Recognition of a nuclear transport factor 2 family protein by an antibody Fv

The surface this antibody covers is built mainly from helices, together with a short glycine-rich turn and the beginning of the chain. It offers exposed backbone, several acidic side chains and a largely nonpolar patch around a tryptophan. The target is a nuclear transport factor 2 family protein from Frankiaceae, and the binder is a pair of heavy and light variable domains. All structures and binding effects described here are predicted by computation, not measured in a laboratory.

Target sequence: MAVFHSAATAAAGTGTDQLVHRLLAAVGGGNWDELSEILHPEFTITEPRSLPWGGVHIGIGSYITLMTAIVGMFDLDFRTEWLLRQGDRMILRATVTFTDRATGNNVAMPTVELFTISGGLLRASEVYFADTAALLALLPSAG

Starting Fv: VH: EVQLVESGGGLVQPGKSLKLSCEASGFSFSNFYFHWVRQAPGRGLESVAYINGYGSSTKYADAVKGRFTVSRDNAKNLLFLQMNILKSEDTAMYYCARKFQFVAYWGQGTMVTVSS VL: DIQMTQSPSSLPASLGDRVTINCQASQDIHYLLNWYQQKPGKAPKLLIYYGNILADGVPSRFSGSGSGRDSSFTISSLESEDIGSYYCQQSLSSIYTFGPGTKLEIK

Structure prediction before any mutation:
């Protein structure tokens, strides 16, 4: 990921309202050891099943493996548009641009990420890309 | 193009202070985190300090805690390392490095020699 | 701090040889390990990040493998321009730590 958010969004305070901002800042900055203060040990992220990395990934270690695999294939430009909270749930709306490192081809699309909070930490995330077919078309062949 | 240029090194006596600068260009400075990394003559690389985009989080290697302070001026695209109570073991080439997940850019370094 | 070790510390080799450098971490660092090349008098150059991903412009004869606590770096066929020092580096912690280095020399 070349740039994740402006540092202004990453300067969020404490408390559970700021967990998603803190996650985005930690991932964007490559500060992986901070994740234990943000993610539940059994944190799960669900990615669209049609993607090569699709399905359910459990635990902080699996999350790190997932994120590093994705940034190995693409430059990501991730633009937060808004974040809403209702109780123990949060909704992140963003626009993501995937740029294939090998070809320079790109695709941009809306994305939504649904988070659940438990025990003061992010417990779960479900990821929705607006156009998984367009993203699949960008992926490199087996070679 | 990404450029990082360190300055401020030199010869200094033990117990004295020195302030290093790193001038950055070719990218949106405030969006990036930085490291100071040093290398003693004939030795390996050693991370010294880390700072996030707004300077709200800083971290230090054990060997320099309490003596060194990293800071940044985002309006001027400058990164600093204030080095106090210098010791002979602080003698090294000091590099600024842009922290990123898959590409790291390094300056050419500035030499600090701590000697009586 | 996460401690990193490397072996061997010095590696004499002949042109065309396959060379391998090993790196060990004091704890599980997953795939968060990078490899750098340093020529005398120059800043380090990133070769491989996240264990096995080649940095832009790096020749395909370089590769990395491993995860967890144990990783390795390989040059499939040594060329004269590959002389220099090689460092592994963990990027799990906000404070990076580097291996002590391996000096690669042509016999």
């Amino acid at each position: 990921m070349a740039v994740f958010h402006s540092a202004a969004t990453a300067a969020a305070g404490t408390g559970t309202d700021q967990l998603v901002h803190r996650l985005l800042a930690a991932v964007g900055g490559g500060n992986w050891d901070e994740l234990s203060e943000i993610l539940h040990p059994e944190f799960t992220i669900t990615e669209p099943r049609s993607l090569p990395w699709g399905g359910v990934h459990i635990g902080i270690g699996s999350y790190i493996t997932l994120m590093t695999a994705i940034v190995g294939m693409f430059d990501l430009d991730f633009r937060t548009e808004w974040l809403l909270r209702q109780g123990d749930r949060m909704i992140l709306r963003a626009t993501v641009t995937f740029t294939d490192r090998a070809t320079g081809n790109n695709v941009a699309m809306p994305t939504v990420e649904l988070f659940t909070i438990s025990g003061g930490l992010l417990r779960a995330s479900e990821v929705y890309f607006a156009d998984t077919a367009a993203l699949l078309a960008l992926l490199p062949s087996a070679g | 193009e990404v450029q990082l240029v360190e300055s401020g090194g030199g010869l200094v006596q033990p117990g004295k202070s020195l302030k290093l600068s790193c001038e950055a260009s070719g990218f949106s400075f405030s969006n990036f985190y930085f490291h100071w990394v040093r290398q003693a003559p004939g030795r390996g690389l050693e991370s010294v300090a880390y700072i996030n985009g707004y300077g709200s989080s800083t971290k230090y290697a054990d060997a320099v805690k309490g003596r060194f302070t990293v800071s940044r001026d985002n309006a001027k695209n400058l990164l600093f390392l204030q080095m106090n109570i210098l010791k002979s073991e602080d003698t090294a080439m000091y590099y600024c490095a842009r922290k990123f997940q898959f590409v790291a850019y390094w300056g050419q370094g500035t030499m600090v020699t701590v000697s009586s | 701090d996460i401690q990193m070790t490397q072996s061997p510390s010095s590696l004499p080799a002949s042109l065309g040889d396959r060379v391998t450098i090993n790196c060990q971490a004091s704890q599980d660092i997953h795939y968060l390990l990078n490899w750098y090349q340093q020529k005398p008098g120059k800043a380090p150059k990133l070769l491989i990040y996240y264990g096995n991903i080649l940095a832009d412009g790096v020749p395909s004869r370089f590769s990395g493998s491993g995860s967890g606590r144990d990783s390795s770096f390989t040059i499939s066929s040594l060329e004269s321009e590959d002389i220099g020092s090689y460092y592994c580096q963990q990027s799990l912690s906000s404070i990076y730590t580097f291996g002590p280095g391996t000096k690669l020399e042509i016999k």

Residues are numbered sequentially along each chain, not by an antibody scheme. Binder residues are marked heavy or light, and the residues they contact belong to the target.

In the starting complex, heavy Tyr33, heavy Tyr50 and heavy Lys99 gather around target Asn31 in the turn, while light Leu92 and light Ser94 hydrogen-bond to target Asp33. Light Tyr31, light Leu32 and light Tyr50 cover the patch formed by target Trp32, Ile64, Thr65, Thr68 and Val71. Each design is made from, and compared with, the best one so far, called the reference.

1. The first design combines heavy Lys99→Gln, heavy Phe100→Asn and light His30→Tyr. Beforehand, the lysine hydrogen-bonds to target Asn31, the phenylalanine rests on Ala2, and the histidine grazes Gly61 and Ile64. Predicted affinity increases, and all three mutations enter the reference. Heavy Gln99 bonds to the backbone of target Gly29 and Gly30, while heavy Asn100 brushes Ala2, Val3 and Gly28. Light Tyr30 settles against Gly61 and Ile64, and light Tyr49 gains a hydrogen bond to Arg101. Glycines leave their backbone accessible, which plausibly suits an amide partner, but the gain cannot be assigned to any one mutation.

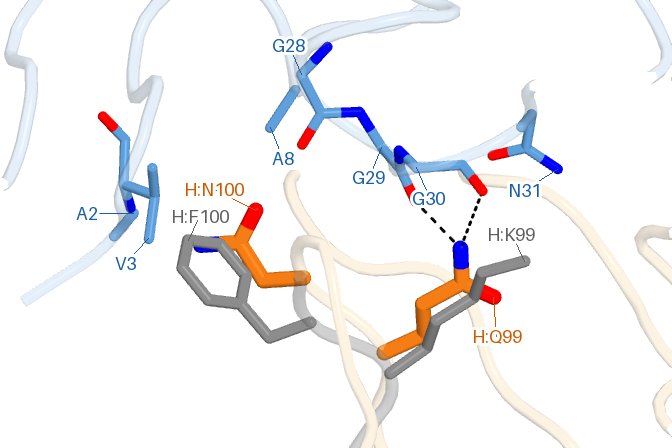
Heavy Lys99→Gln and Phe100→Asn, with old side chains in gray and new ones in orange, beside target Ala2, Val3 and Gly28 to Asn31 in blue. Throughout, dashed lines are the polar contacts of just the one model drawn; a bond that most other predictions lack is treated as absent in the text.

2. Heavy Tyr50→Thr, light Tyr50→Val and light Ser94→Val are made together. In the reference, the heavy tyrosine hydrogen-bonds to target Asn31, the light tyrosine lies on Thr68 and Val71, and the serine bonds to Asn31 and Asp33. This design ranks far worse and is set aside. No reliable binding geometry emerges. Removing aromatic surface and existing hydrogen bonds at once probably takes away too much support, although the individual costs are unknown.

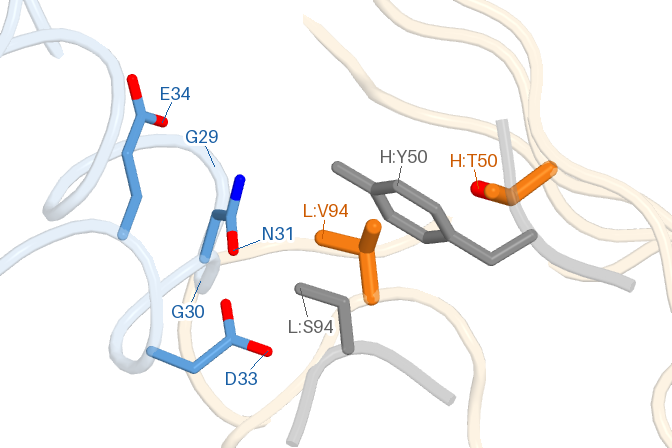
Light Ser94→Val and heavy Tyr50→Thr near target Asn31, Asp33 and Glu34.

3. Heavy Tyr33→Arg replaces a CDR-H1 ring that lies against target Gly29 and Asn31 and hydrogen-bonds to the backbone of Ala25. The mutation is expected to hurt, so the tyrosine stays. Arginine contacts Asn31 and forms a hydrogen bond with it, but gives up Ala25 and Gly29. A flexible chain engaging only the asparagine seems a poor exchange for a rigid ring that spans helix and turn.

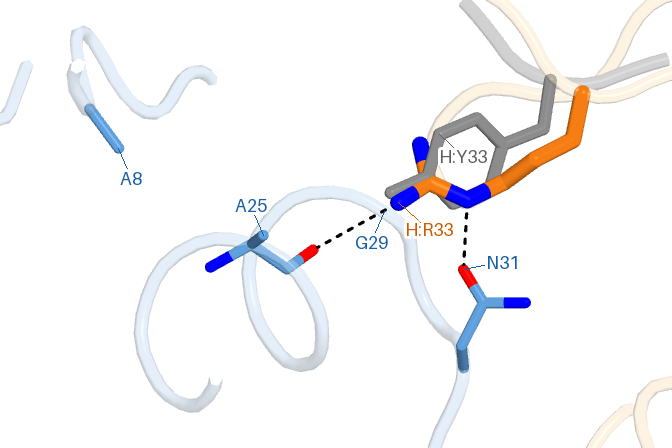
Heavy Tyr33→Arg with target Ala25, Gly29 and Asn31.

4. In CDR-H2, heavy Tyr54→Phe removes the hydroxyl from a side chain resting on target Ala10. The design scores about level with the reference and is not adopted. Phenylalanine makes only glancing contact with Ala8 and Ala11, which suggests that the hydroxyl and the exact fit against this alanine-rich helix matter little at this stage.

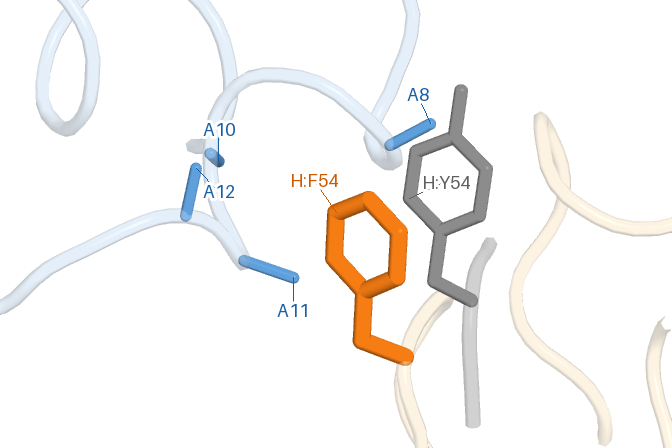
Heavy Tyr54→Phe beside target Ala8, Ala10, Ala11 and Ala12.

5. Light Leu32→Met alters a CDR-L1 residue nestled against target Trp32 and Ile64. Predicted affinity decreases sharply, and the leucine is retained. The Fv can no longer be placed on the target with confidence. Both side chains are hydrophobic and similar in volume, so the site probably depends on the branched shape of leucine, which the longer, more flexible methionine lacks.

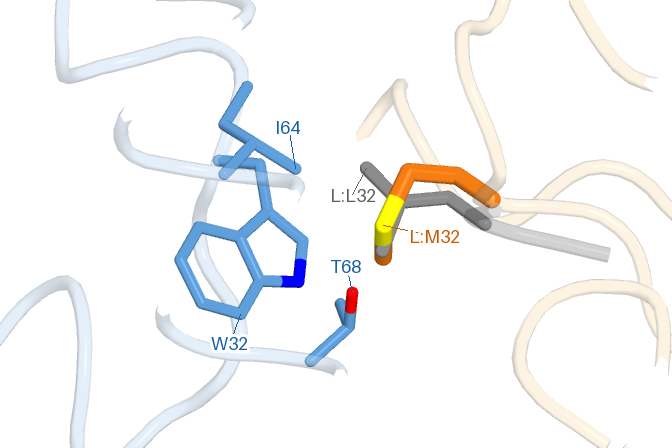
Light Leu32→Met with target Trp32, Ile64 and Thr68.

6. Light Ser91→Ile changes a CDR-L3 residue that only skims target Gly30 and Trp32. The result scores far below the reference and is discarded. With no dependable model of the complex, contacts cannot explain the loss. One possibility is that a nonpolar side chain branching close to the backbone disturbs the loop or its neighbors within the antibody.

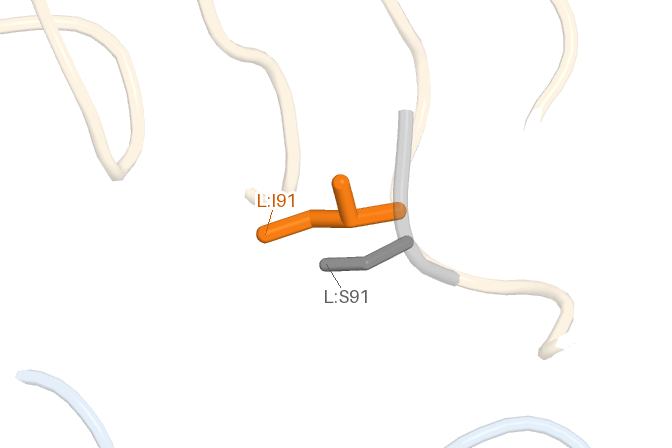
Light Ser91→Ile, with no target residue close enough to be drawn.

7. Light Tyr30→Leu exchanges the CDR-L1 ring covering target Gly61 and Ile64 for an aliphatic group. It ranks worse, leaving the reference as it is. Leucine keeps Ile64 but not Gly61. Elsewhere, light Tyr31 leaves Thr65 and light Tyr49 loses its bond to Arg101. A flat ring may fit best over the shallow spot that glycine creates on a helix, and may steady neighboring contacts as it does so.

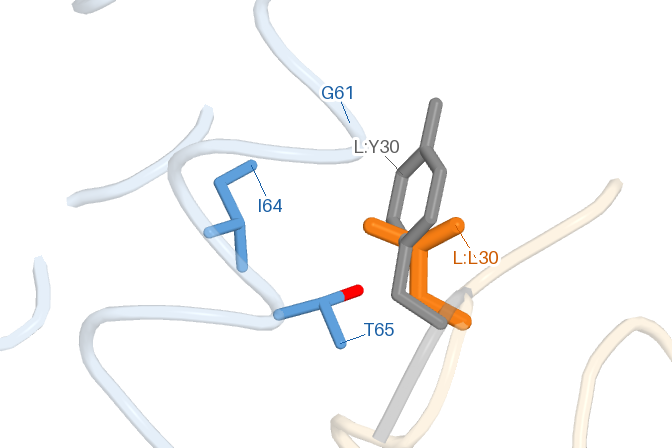
Light Tyr30→Leu beside target Gly61, Ile64 and Thr65.

8. Heavy Ser57→Tyr enlarges a CDR-H2 residue that just reaches target Glu34. This mutation is expected to hurt and is not kept. The ring leans on Asn31, and new packing appears between heavy Tyr33 and Gly28 and between light Leu92 and Trp32. However, hydrogen bonds disappear between heavy Tyr50 and Asn31, light Tyr49 and Arg101, and the light Ser94 backbone and Asp33. The ring appears to crowd the polar network around the turn, at a cost that extra packing does not repay.

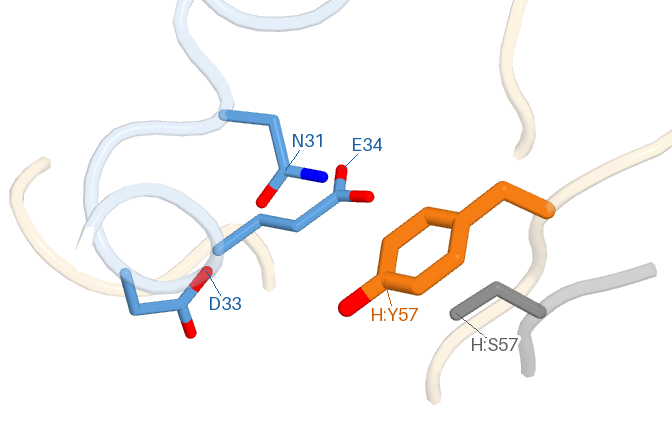
Heavy Ser57→Tyr with target Asn31, Asp33 and Glu34.

9. Light Tyr49→Leu replaces the framework residue that hydrogen-bonds to target Arg101. Predicted affinity is essentially unchanged, and the reference keeps its tyrosine. Leucine has no persistent contact with the target. The bond to Arg101 therefore seems to be worth little, and its loss is unlikely to be the main explanation for designs 7 and 8.

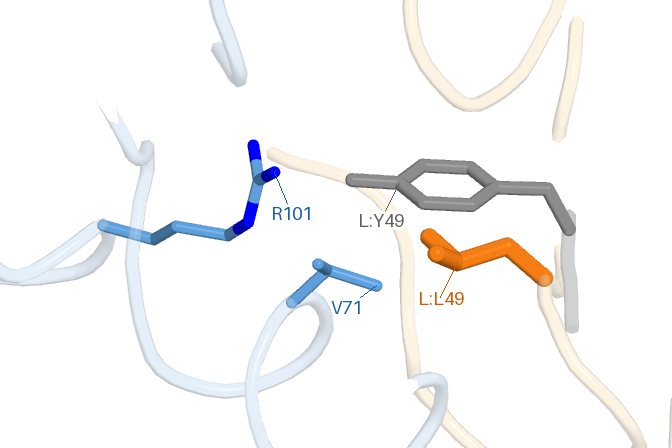
Light Tyr49→Leu near target Val71 and Arg101.

10. This design joins heavy Tyr50→Phe, heavy Phe102→Leu and light Ser91→Asn. The original tyrosine hydrogen-bonds to target Asn31, the phenylalanine has no consistent partner, and the serine skims Gly30 and Trp32. The combination ranks about the same as the reference and is not carried forward. Heavy Phe50 grazes Asn31, heavy Leu102 grazes Met1, light Asn91 keeps the serine's faint contacts, and heavy Gln101 gains packing against Gly28. Effects could cancel, but the heavy Tyr50 hydroxyl looks dispensable when the ring remains. The tolerance of asparagine at light 91 suggests that isoleucine's difficulty lies in shape or polarity more than in size alone.

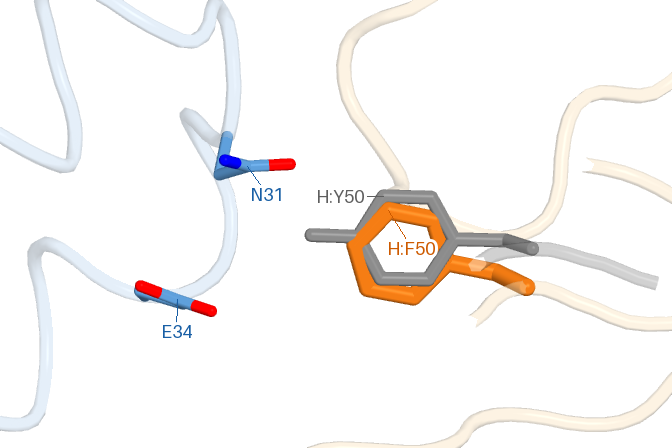
Heavy Tyr50→Phe beside target Asn31 and Glu34.

11. In CDR-L2, light Ile53→Asn changes a side chain that sits against target Gly72. The design scores above the reference and takes its place. Asparagine sits against the same glycine, so the contacts do not account for the gain. A polar group may simply be better suited to this edge of the interface, where water is probably close by.

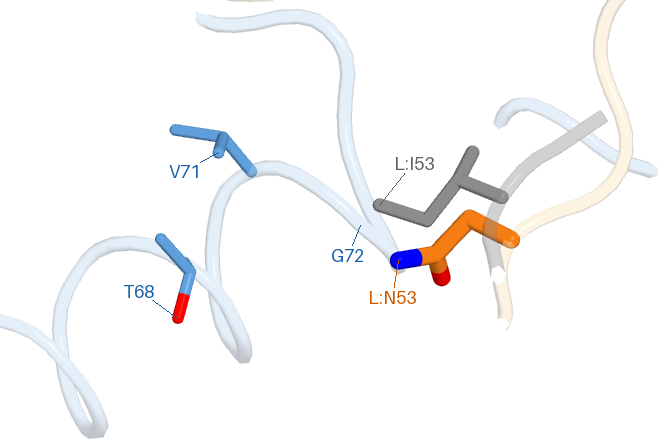
Light Ile53→Asn with target Thr68, Val71 and Gly72.

12. Heavy Phe32→Leu, heavy Tyr33→Leu and heavy Phe102→Gln come as a set. Heavy Phe32 has no lasting target contact, heavy Tyr33 bonds to the Ala25 backbone and lies on Gly29, and heavy Phe102 brushes Val3, Val71 and Arg101. Predicted affinity decreases greatly, and none is retained. Heavy Leu33 touches Gly29 and Asn31 but cannot supply the hydrogen bond, neither of the other new residues engages the target steadily, and heavy Gln101 loses Val3. As in design 3, a loss accompanies the removal of heavy Tyr33, though here the other mutations may also unsettle the loops.

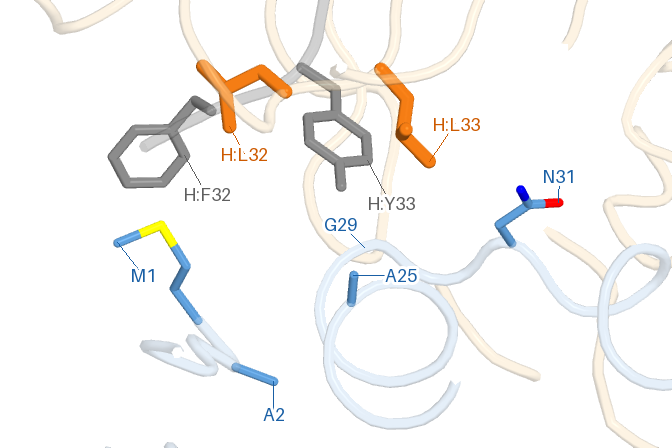
Heavy Phe32→Leu and Tyr33→Leu near target Met1, Ala2, Ala25, Gly29 and Asn31.

13. Heavy Ser57→Arg revisits a serine that has no regular target partner in the current reference. The mutation is expected to help, and this design becomes the reference. Arginine forms salt bridges with target Asp33 and Glu37 and lies along Glu34, while heavy Gln99 picks up a hydrogen bond to the Gly30 backbone. The contrast with tyrosine at this position suggests that reach combined with positive charge, more than bulk, suits this acidic helix.

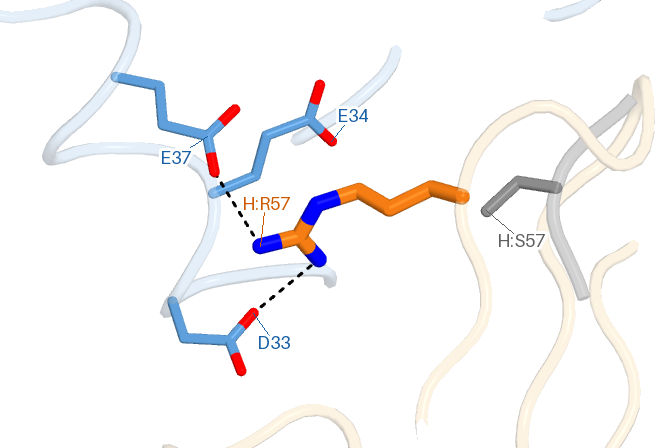
Heavy Ser57→Arg beside target Asp33, Glu34 and Glu37.

14. Light Ser94→Tyr changes a CDR-L3 residue that hydrogen-bonds to target Asp33 through both its backbone and its side chain. The design ranks far worse, and the serine remains. Tyrosine makes only faint contact with Gly29, Gly30, Asn31 and Asp33. Light Ser93 gains a bond to Asp33 and light Tyr49 one to the Gly72 backbone, but heavy Tyr33 loses Ala25 and Asn31, and heavy Tyr50 loses its bond to Asn31. The ring probably does not fit, displacing both chains on the target.

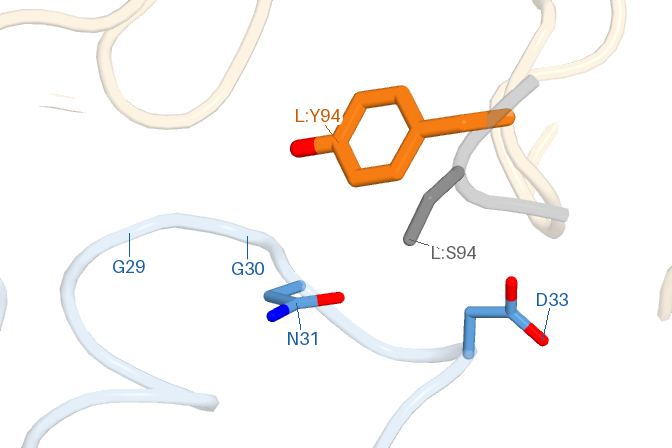
Light Ser94→Tyr with target Gly29, Gly30, Asn31 and Asp33.

Design 13 is the best overall and ranks far better than the starting Fv. It carries heavy Ser57→Arg, Lys99→Gln and Phe100→Asn, together with light His30→Tyr and Ile53→Asn.

Final Fv: VH: EVQLVESGGGLVQPGKSLKLSCEASGFSFSNFYFHWVRQAPGRGLESVAYINGYGSRTKYADAVKGRFTVSRDNAKNLLFLQMNILKSEDTAMYYCARQNQFVAYWGQGTMVTVSS VL: DIQMTQSPSSLPASLGDRVTINCQASQDIYYLLNWYQQKPGKAPKLLIYYGNNLADGVPSRFSGSGSGRDSSFTISSLESEDIGSYYCQQSLSSIYTFGPGTKLEIK

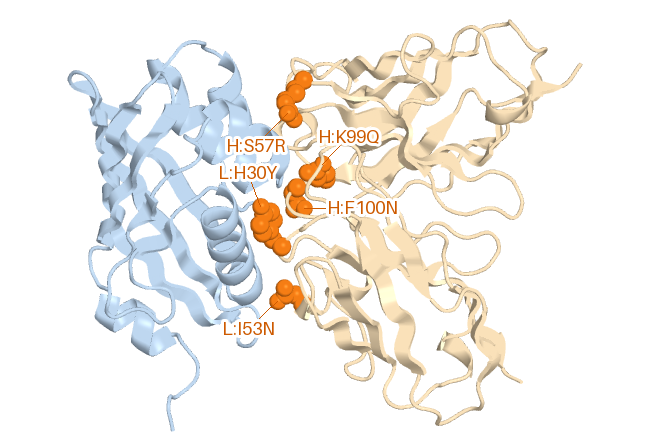
The whole final complex, with the target in pale blue, the binder in pale orange and side chains that differ from the start as orange spheres.

Around the target's glycine-rich turn, the predictions favor side chains that hydrogen-bond to exposed backbone. Heavy Tyr33 reaches Ala25 while covering Gly29 and Asn31, heavy Gln99 and Gln101 engage Val27 through Gly30, and heavy Asn100 bonds to Met1 and, through its own backbone, Gly30. The amides at heavy 99 and 100 are supported only as part of a combined change. At the acidic helix, the favored arrangement is a long cation at heavy 57, joined by heavy Lys59, with a small serine at light 94 and the light Leu92 backbone holding target Asp33. Over the patch around target Trp32 and Ile64, the predictions favor leucine at light 32 and tyrosine at light 30, alongside light Tyr31 and Tyr50, with asparagine at light 53 on the rim.

The same predictions argue against replacing heavy Tyr33, placing a bulky ring at heavy 57 or light 94, putting isoleucine at light 91, or treating methionine as equivalent to leucine at light 32. They also disfavor stripping the rings from heavy 50 and light 50 together with the hydroxyl from light 94. Light Tyr49 and the hydroxyl of heavy Tyr54, and less certainly that of heavy Tyr50, appear to leave the most room for variation.